# Designing a nanobody against a Moraxella hemerythrin domain

The starting design is a nanobody that lies across a largely helical surface of its target, a hemerythrin domain-containing protein from Moraxella. The target sequence may represent just one domain of that protein.

Target: MSQSDIFSTLIHHHDIQRKLCQDFQHAITQQDRPKAESAFIPLKNELEAHAAAEERHLYVPVMAFDDGLELSRHAIAEHHEMDEMMAVLSDGRTGDERFFKTAQELIDETCTI

Starting nanobody: EVQLVESGGGLVQAGGSLRLSCAASGFTGSISISYWYRQAPGKEREWVAAIDSGGSTVYADSVKGRFTISRDNSKNTVYLQMNSLKPEDTAVYYCNVFIKRVKFFADAYWGQGTQVTVSS

Here is the predicted structure of the unmutated complex.
Amino acid sequence: MSQSDIFSTLIHHHDIQRKLCQDFQHAITQQDRPKAESAFIPLKNELEAHAAAEERHLYVPVMAFDDGLELSRHAIAEHHEMDEMMAVLSDGRTGDERFFKTAQELIDETCTI
Amino acid sequence: EVQLVESGGGLVQAGGSLRLSCAASGFTGSISISYWYRQAPGKEREWVAAIDSGGSTVYADSVKGRFTISRDNSKNTVYLQMNSLKPEDTAVYYCNVFIKRVKFFADAYWGQGTQVTVSS
């Protein structure tokens, strides 16, 4: 797989993510929890796929080198933080105030709406 | 809008030096990992060097000890100092900069390329 194919894959994820972010933001703005939960399902799947693509592909040029593995550690740690936020949104027991606050934080830290 | 401005290429004799610059502007956020690549006529683009946000660097074997990648975060600029240049280093050099406009993800940006020609 060439370097240009890897970067095209990341661009594709950004395009899909933008649309899903807009749908989620709309539901959050309306404070419509059932609509937000429905919009979050495909967004969560895309954010997970996007994070996996970054972890696999962003650092490919340097992964053959011992020092290159260190370069990806920060991104992996941030993706774990994102996963914790998504767990809050997926837990049906999360109260509305915490749900909408966490949802807006996730949008702010993943979406360029 | 994000803009990358590459400079510093040119014609140099073998054994000489050049310093390439890649200045990024038009965004809020930070530069993550950055790469220099090069492409010689009729060949595939190849990776040359990398630098992360903390300043750690990795080099291709063909340039190790001769090239130095660096960054100035206050100027959002990535550099490639090329010393002891050889005719084999002749190529168009491209910067590839990853910019985080949001915390969890980065976007990739490519420069237009700058020609480096090393005469024997």

Residues are numbered sequentially along each chain, without an antibody numbering scheme. All structures and shifts in binding described here are computed, and none has been checked by experiment.

The nanobody's CDR3 loop supplies much of the interface. Its F104 and F105 lie against the target's M82 and T110, while its K100 and K103 form salt bridges with the target's E78 and E81. CDR1, CDR2 and framework W47 cover a neighbouring patch that includes the target's L58, P61, F65 and L71. Each variant is compared with the working design, the best one up to that point.

## K103R

Does binding survive K103R in CDR3 intact? Yes, it is predicted to stay about the same. Like lysine, arginine forms a salt bridge with the target's E81, rests against E109 and shares a backbone hydrogen bond with it. Either long, positive side chain seems to suit this acidic spot. The working design keeps its lysine.

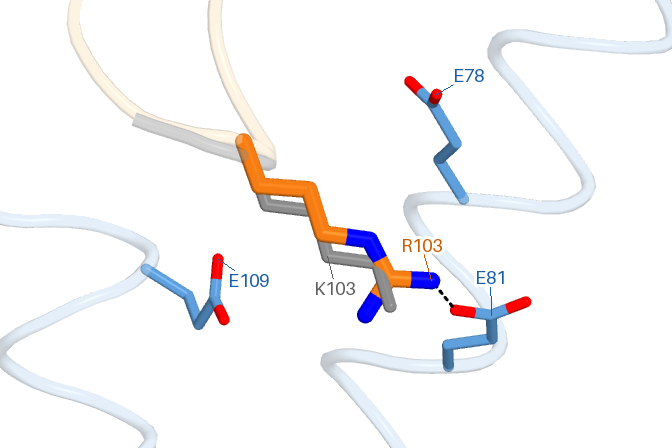
K103R beside target residues E78, E81 and E109, with the old side chain gray, the new one orange and the target's residues blue. Dashes in these pictures mark polar contacts in a single prediction; the discussion ignores those that don't recur across predictions.

## Y35W, F98W and V102N

Can you tell me whether Y35W, F98W and V102N together compromise binding? Yes, the prediction is that they do. Beforehand, Y35 in CDR1 and F98 in CDR3 both meet the target's L58, and V102 in CDR3 lies along the target's E109, T110 and C111. The variant yields no reliable bound structure, so its contacts are unknown. The tryptophans may crowd the interface, but no single change can be blamed. All three are dropped.

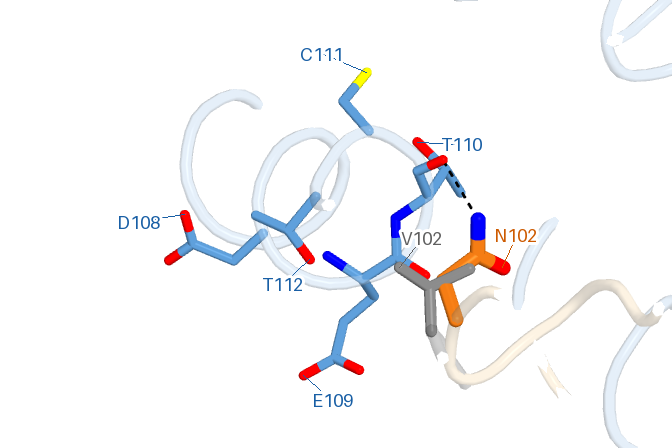
V102N with the target's stretch from D108 to T112.

## K100R

What would you predict K100R in CDR3 does to target engagement? It probably weakens it. Lysine forms a salt bridge with the target's E78, whereas arginine loses that pairing and only grazes the target's Y59. The charge is unchanged, so the size and shape of the charged group presumably matter here. Lysine stays.

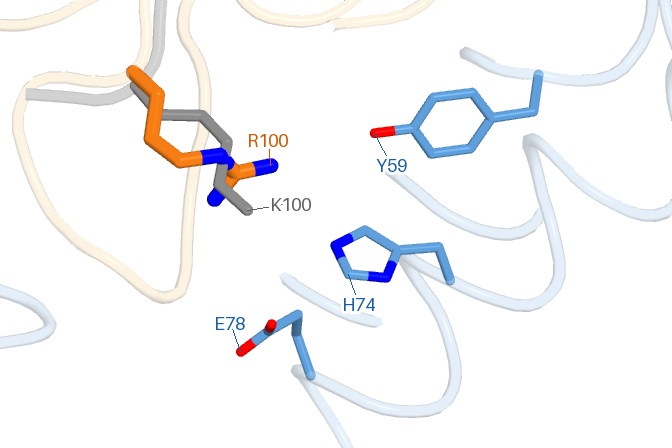
K100R near target residues Y59, H74 and E78.

## F104W

What is the verdict on F104W in CDR3? Detrimental, by prediction. Phenylalanine nestles among the target's M82, M85, E78, E81, E109 and T110, with backbone hydrogen bonds to H79 and E109. With tryptophan, the complex cannot be modelled with confidence. The larger ring may not fit, though that remains a guess, and the change is discarded.

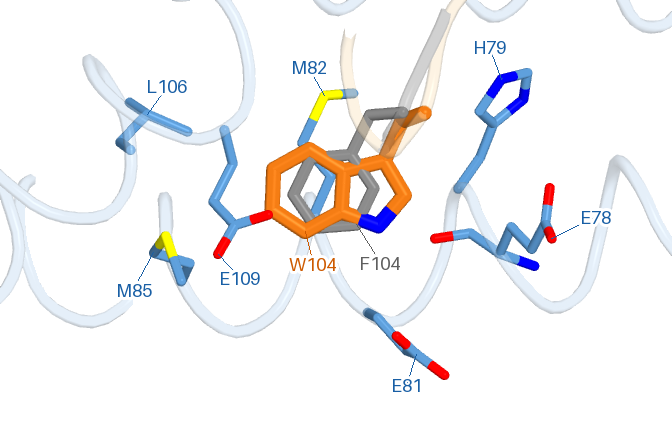
F104W among target residues including E81, M82, M85 and E109.

## F104L

Does binding come through F104L unharmed? No, it is expected to weaken. Leucine keeps much of the packing and the backbone bond to the target's E109, but no longer reaches M85 or E81 and loses the bond to H79. Next door, the binder's K103 trades its backbone bond to E109 for a salt bridge. With both a larger and a smaller residue faring worse, the site appears sized for phenylalanine, which remains.

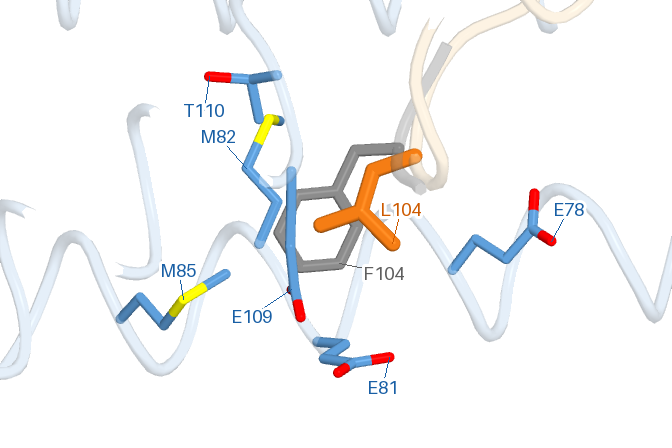
F104L with target residues including E81, M82, M85 and T110.

## F105L

Would you say F105L, one position along, compromises binding? It doesn't; it strengthens it in the model. Leucine gives up phenylalanine's contacts with the target's Q17 and L47 but holds on to H50, A51, M82 and T110. Elsewhere, the binder's N96 gains a hydrogen bond to the target's H57, and the binder's Y35 settles against the target's L58. A more compact hydrophobic residue may let the whole nanobody seat better. F105L enters the working design.

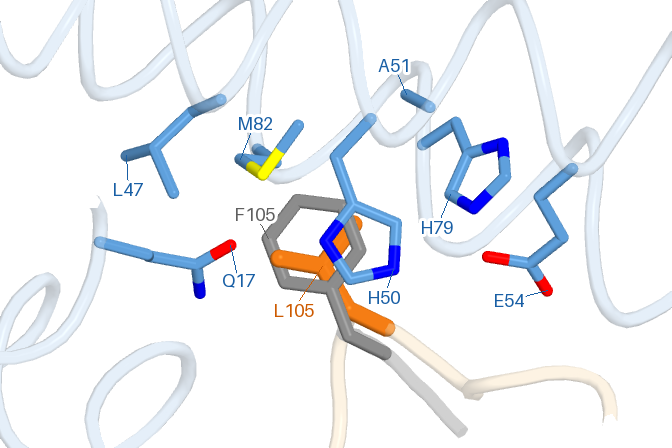
F105L amid target residues including Q17, L47, H50, A51 and M82.

## A106Y

What should A106Y in CDR3 mean for engagement? Probably a much weaker hold on the target. Alanine binds the target's H50 and E54 through backbone hydrogen bonds, and tyrosine keeps these while adding packing against E54. Farther away, however, the binder's I33 leaves the target's L58, its V58 leaves L71, and its N96 loses the bond to H57. The bulky ring plausibly nudges the nanobody out of position. Alanine is retained.

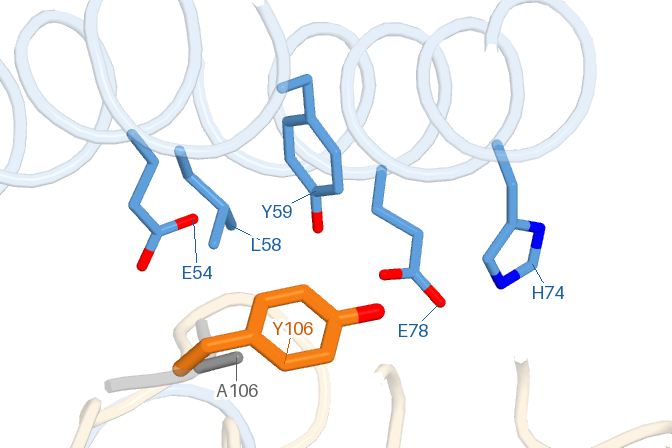
A106Y near target residues including E54, L58 and Y59.

## L105R

How would you judge L105R in CDR3? The prediction is unfavorable. Arginine makes a hydrogen bond to the target's Q17 and still touches H50, but abandons leucine's contacts with A51, M82 and T110. The binder's F104 also loses its backbone bond to the target's H79. A new polar contact apparently cannot repay the lost hydrophobic packing, so leucine stays.

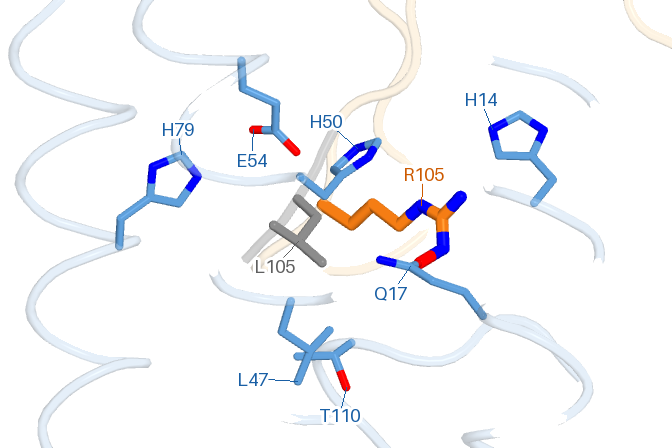
L105R with target residues including Q17, H50, H79 and T110.

## V102M

Is binding intact after V102M in CDR3? No, it is computed to weaken. Valine rests on the target's E109 and T110, and methionine extends that reach to C111 and T112. Meanwhile the binder's L105 loses the target's T110, and its Y35 stops packing against L58. Extra contact at the edge may come at the cost of better-placed contacts within. The working design keeps valine.

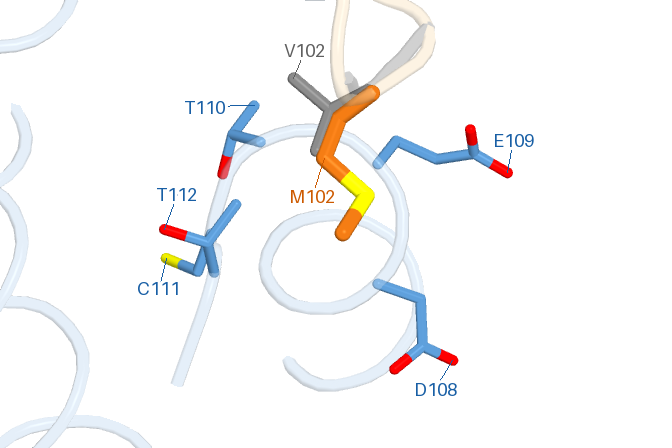
V102M alongside target residues D108 through T112.

## I33V, S56F and K103R

Tell me, do I33V, S56F and K103R together compromise binding? They don't; they are predicted to strengthen it. In CDR1, valine keeps isoleucine's contact with the target's L58 but lets go of L71. In CDR2, where serine only brushed the target's L71, phenylalanine lies across D67, E70 and L71. In CDR3, R103 reproduces the contacts of lysine.

The new aromatic cover is an appealing explanation, particularly as K103R alone made little difference earlier. Still, no variant separates S56F from I33V, so the gain belongs to the group. All three are carried forward.

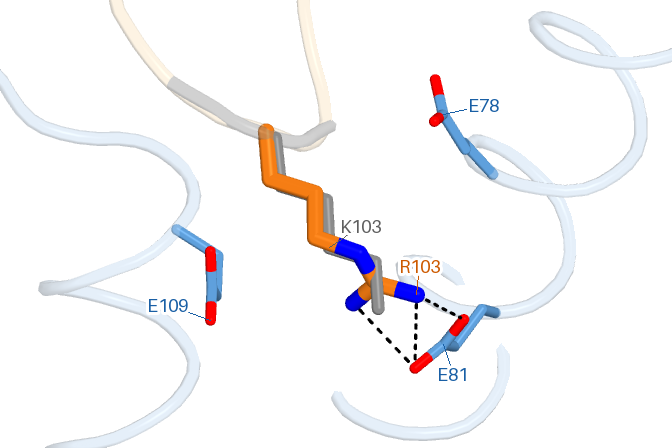
K103R next to target residues E78, E81 and E109.

## A108I

What consequence do you expect from A108I in CDR3? Probably stronger engagement. Alanine and isoleucine both lie against the target's H57, and no new partner appears, so the contacts alone do not explain the result. The larger hydrophobic side chain may simply cover the histidine ring more fully. A108I joins the working design.

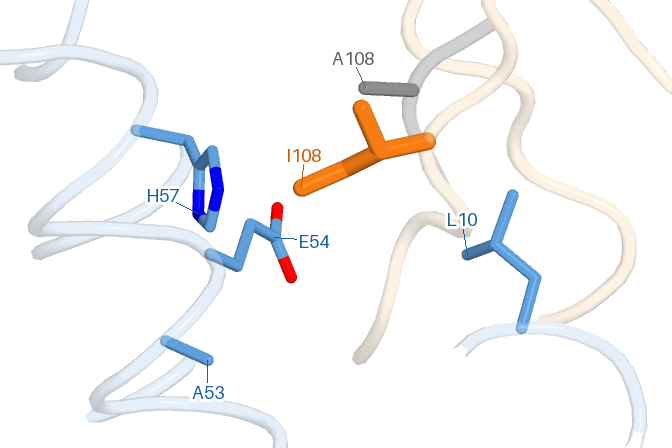
A108I near target residues L10, A53, E54 and H57.

## F56S, L105F and I108S

Your verdict on F56S, L105F and I108S together? Strongly detrimental, according to the prediction. In CDR2, serine gives up the ring's contacts with the target's D67, E70 and L71. In CDR3, S108 hardly reaches the target's H57, while F105 regains L47 and the neighbouring A106 loses its backbone bond to H50. Each change removes a side chain adopted in an earlier gain, but their shares of the loss cannot be separated. None is kept.

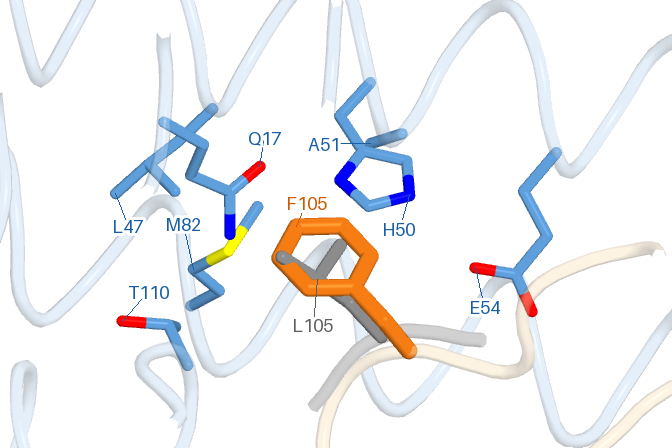
L105F among target residues including L47, H50, A51 and M82.

## F98T

Does binding withstand F98T in CDR3? No, the model has it weakening. Phenylalanine spans the target's E54, H57 and L58, whereas threonine barely reaches the last two. The binder's N96 picks up a hydrogen bond to H57, but its D52 comes close to the target's E70, bringing like charges together. Threonine is probably too short to replace the ring's packing, and F98 remains.

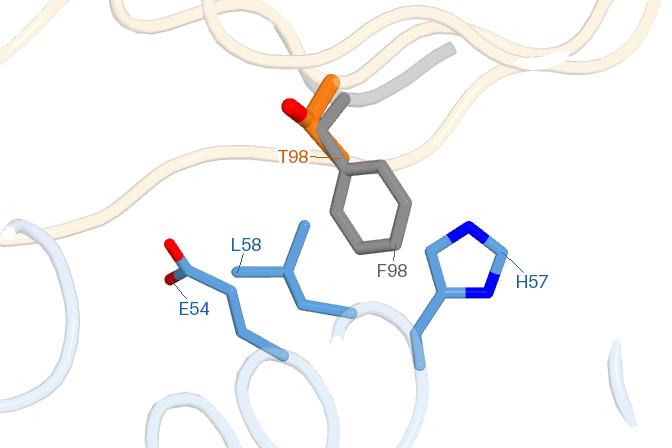
F98T facing target residues E54, H57 and L58.

## Y35Q, V58W and L105V

Do you think Y35Q, V58W and L105V compromise binding? Yes, predicted binding falls sharply. In CDR1, glutamine loses tyrosine's hydrogen bond to the backbone of the target's L58, along with its packing on P61. In CDR3, valine falls short of the target's A51 and M82, which leucine reached. In CDR2, W58 keeps valine's partners and adds contact with the target's G68 and a hydrogen bond to the D67 backbone, but the binder's F56 loses D67. The losses seem to outweigh the gains, though no one change is isolated. The set is dropped.

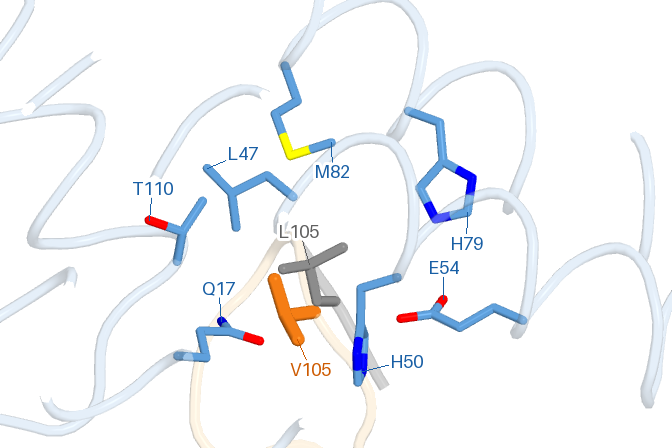
L105V with target residues including H50, M82 and T110.

## Y35F

What do you predict for engagement with Y35F in CDR1? It is probably weaker. Phenylalanine still leans on the target's L58, but without a hydroxyl it cannot hydrogen-bond to that residue's backbone, and contact with P61 goes too. Since only the hydroxyl differs, this suggests that it both bonds to the target and helps position the ring. Tyrosine stays.

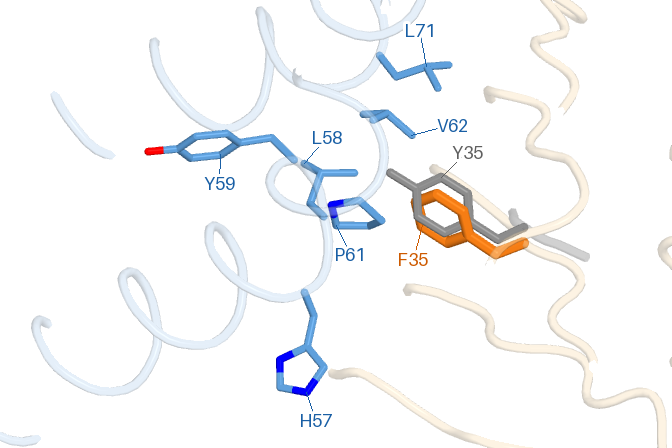
Y35F near target residues including L58, P61 and V62.

## F98Y, R101E and V102A

And the verdict on F98Y, R101E and V102A, all in CDR3? They are predicted to be very detrimental. Y98 keeps phenylalanine's packing and adds hydrogen bonds to the target's H57 and the L58 backbone. Position 101 only skims the target with either residue, while A102 loses valine's contact with the target's E109, and the binder's L105 loses T110. Reversing a charge near an acidic surface could be costly, as could burying a hydroxyl, but the contacts do not settle why the drop is so large. These changes are left out.

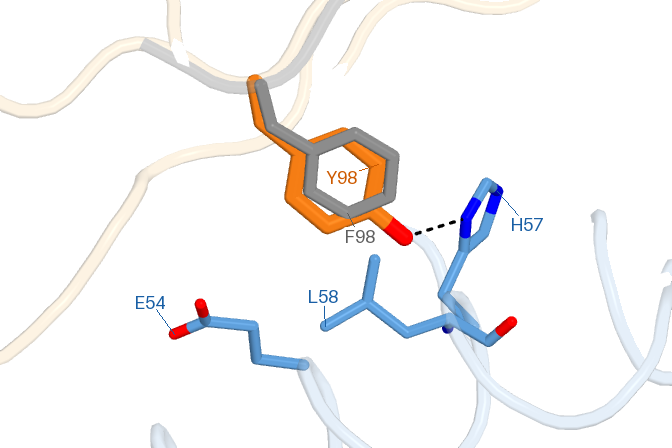
F98Y beside target residues E54, H57 and L58.

## The resulting design

The best design overall carries I33V, S56F, K103R, F105L and A108I. It is predicted to bind far better than the starting nanobody, and its interface is modelled with confidence.

Final nanobody: EVQLVESGGGLVQAGGSLRLSCAASGFTGSISVSYWYRQAPGKEREWVAAIDSGGFTVYADSVKGRFTISRDNSKNTVYLQMNSLKPEDTAVYYCNVFIKRVRFLADIYWGQGTQVTVSS

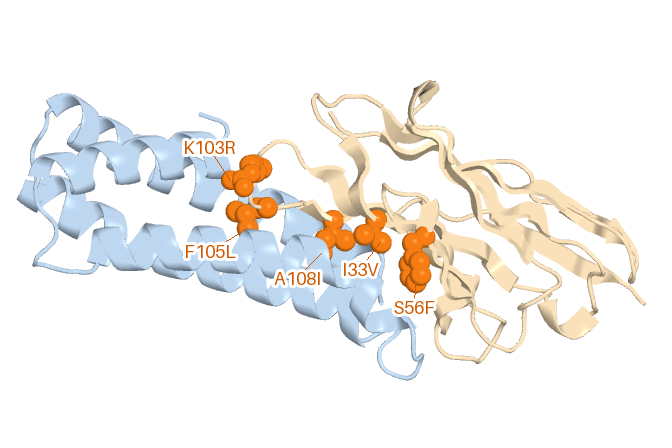
The whole final complex, with the target pale blue, the binder pale orange and the side chains that differ from the start as orange spheres.

## What this target wants from a binder

The predictions favor a closely fitted CDR3, with phenylalanine at 104 against the target's M82 and M85, and leucine at 105 against H50, A51 and M82. Around this core they favor valine at 102 and a small residue at 106, whose backbone bonds to the target's H50 and E54. The target's E78 pairs best with lysine at 100, while E81 accepts lysine or arginine at 103.

On the adjoining patch, the predictions favor tyrosine at 35 for its bond to the target's L58 backbone, phenylalanine at 98 over E54, H57 and L58, and isoleucine at 108 against H57. Phenylalanine at 56, covering the target's L71, is supported as part of a group with V33 and R103.

They argue against extra bulk at binder positions 102, 104 and 106, arginine at 100 or 105, smaller residues at 98 or 104, and loss of the hydroxyl at 35. A new contact is worth weighing against whatever it displaces elsewhere in the interface.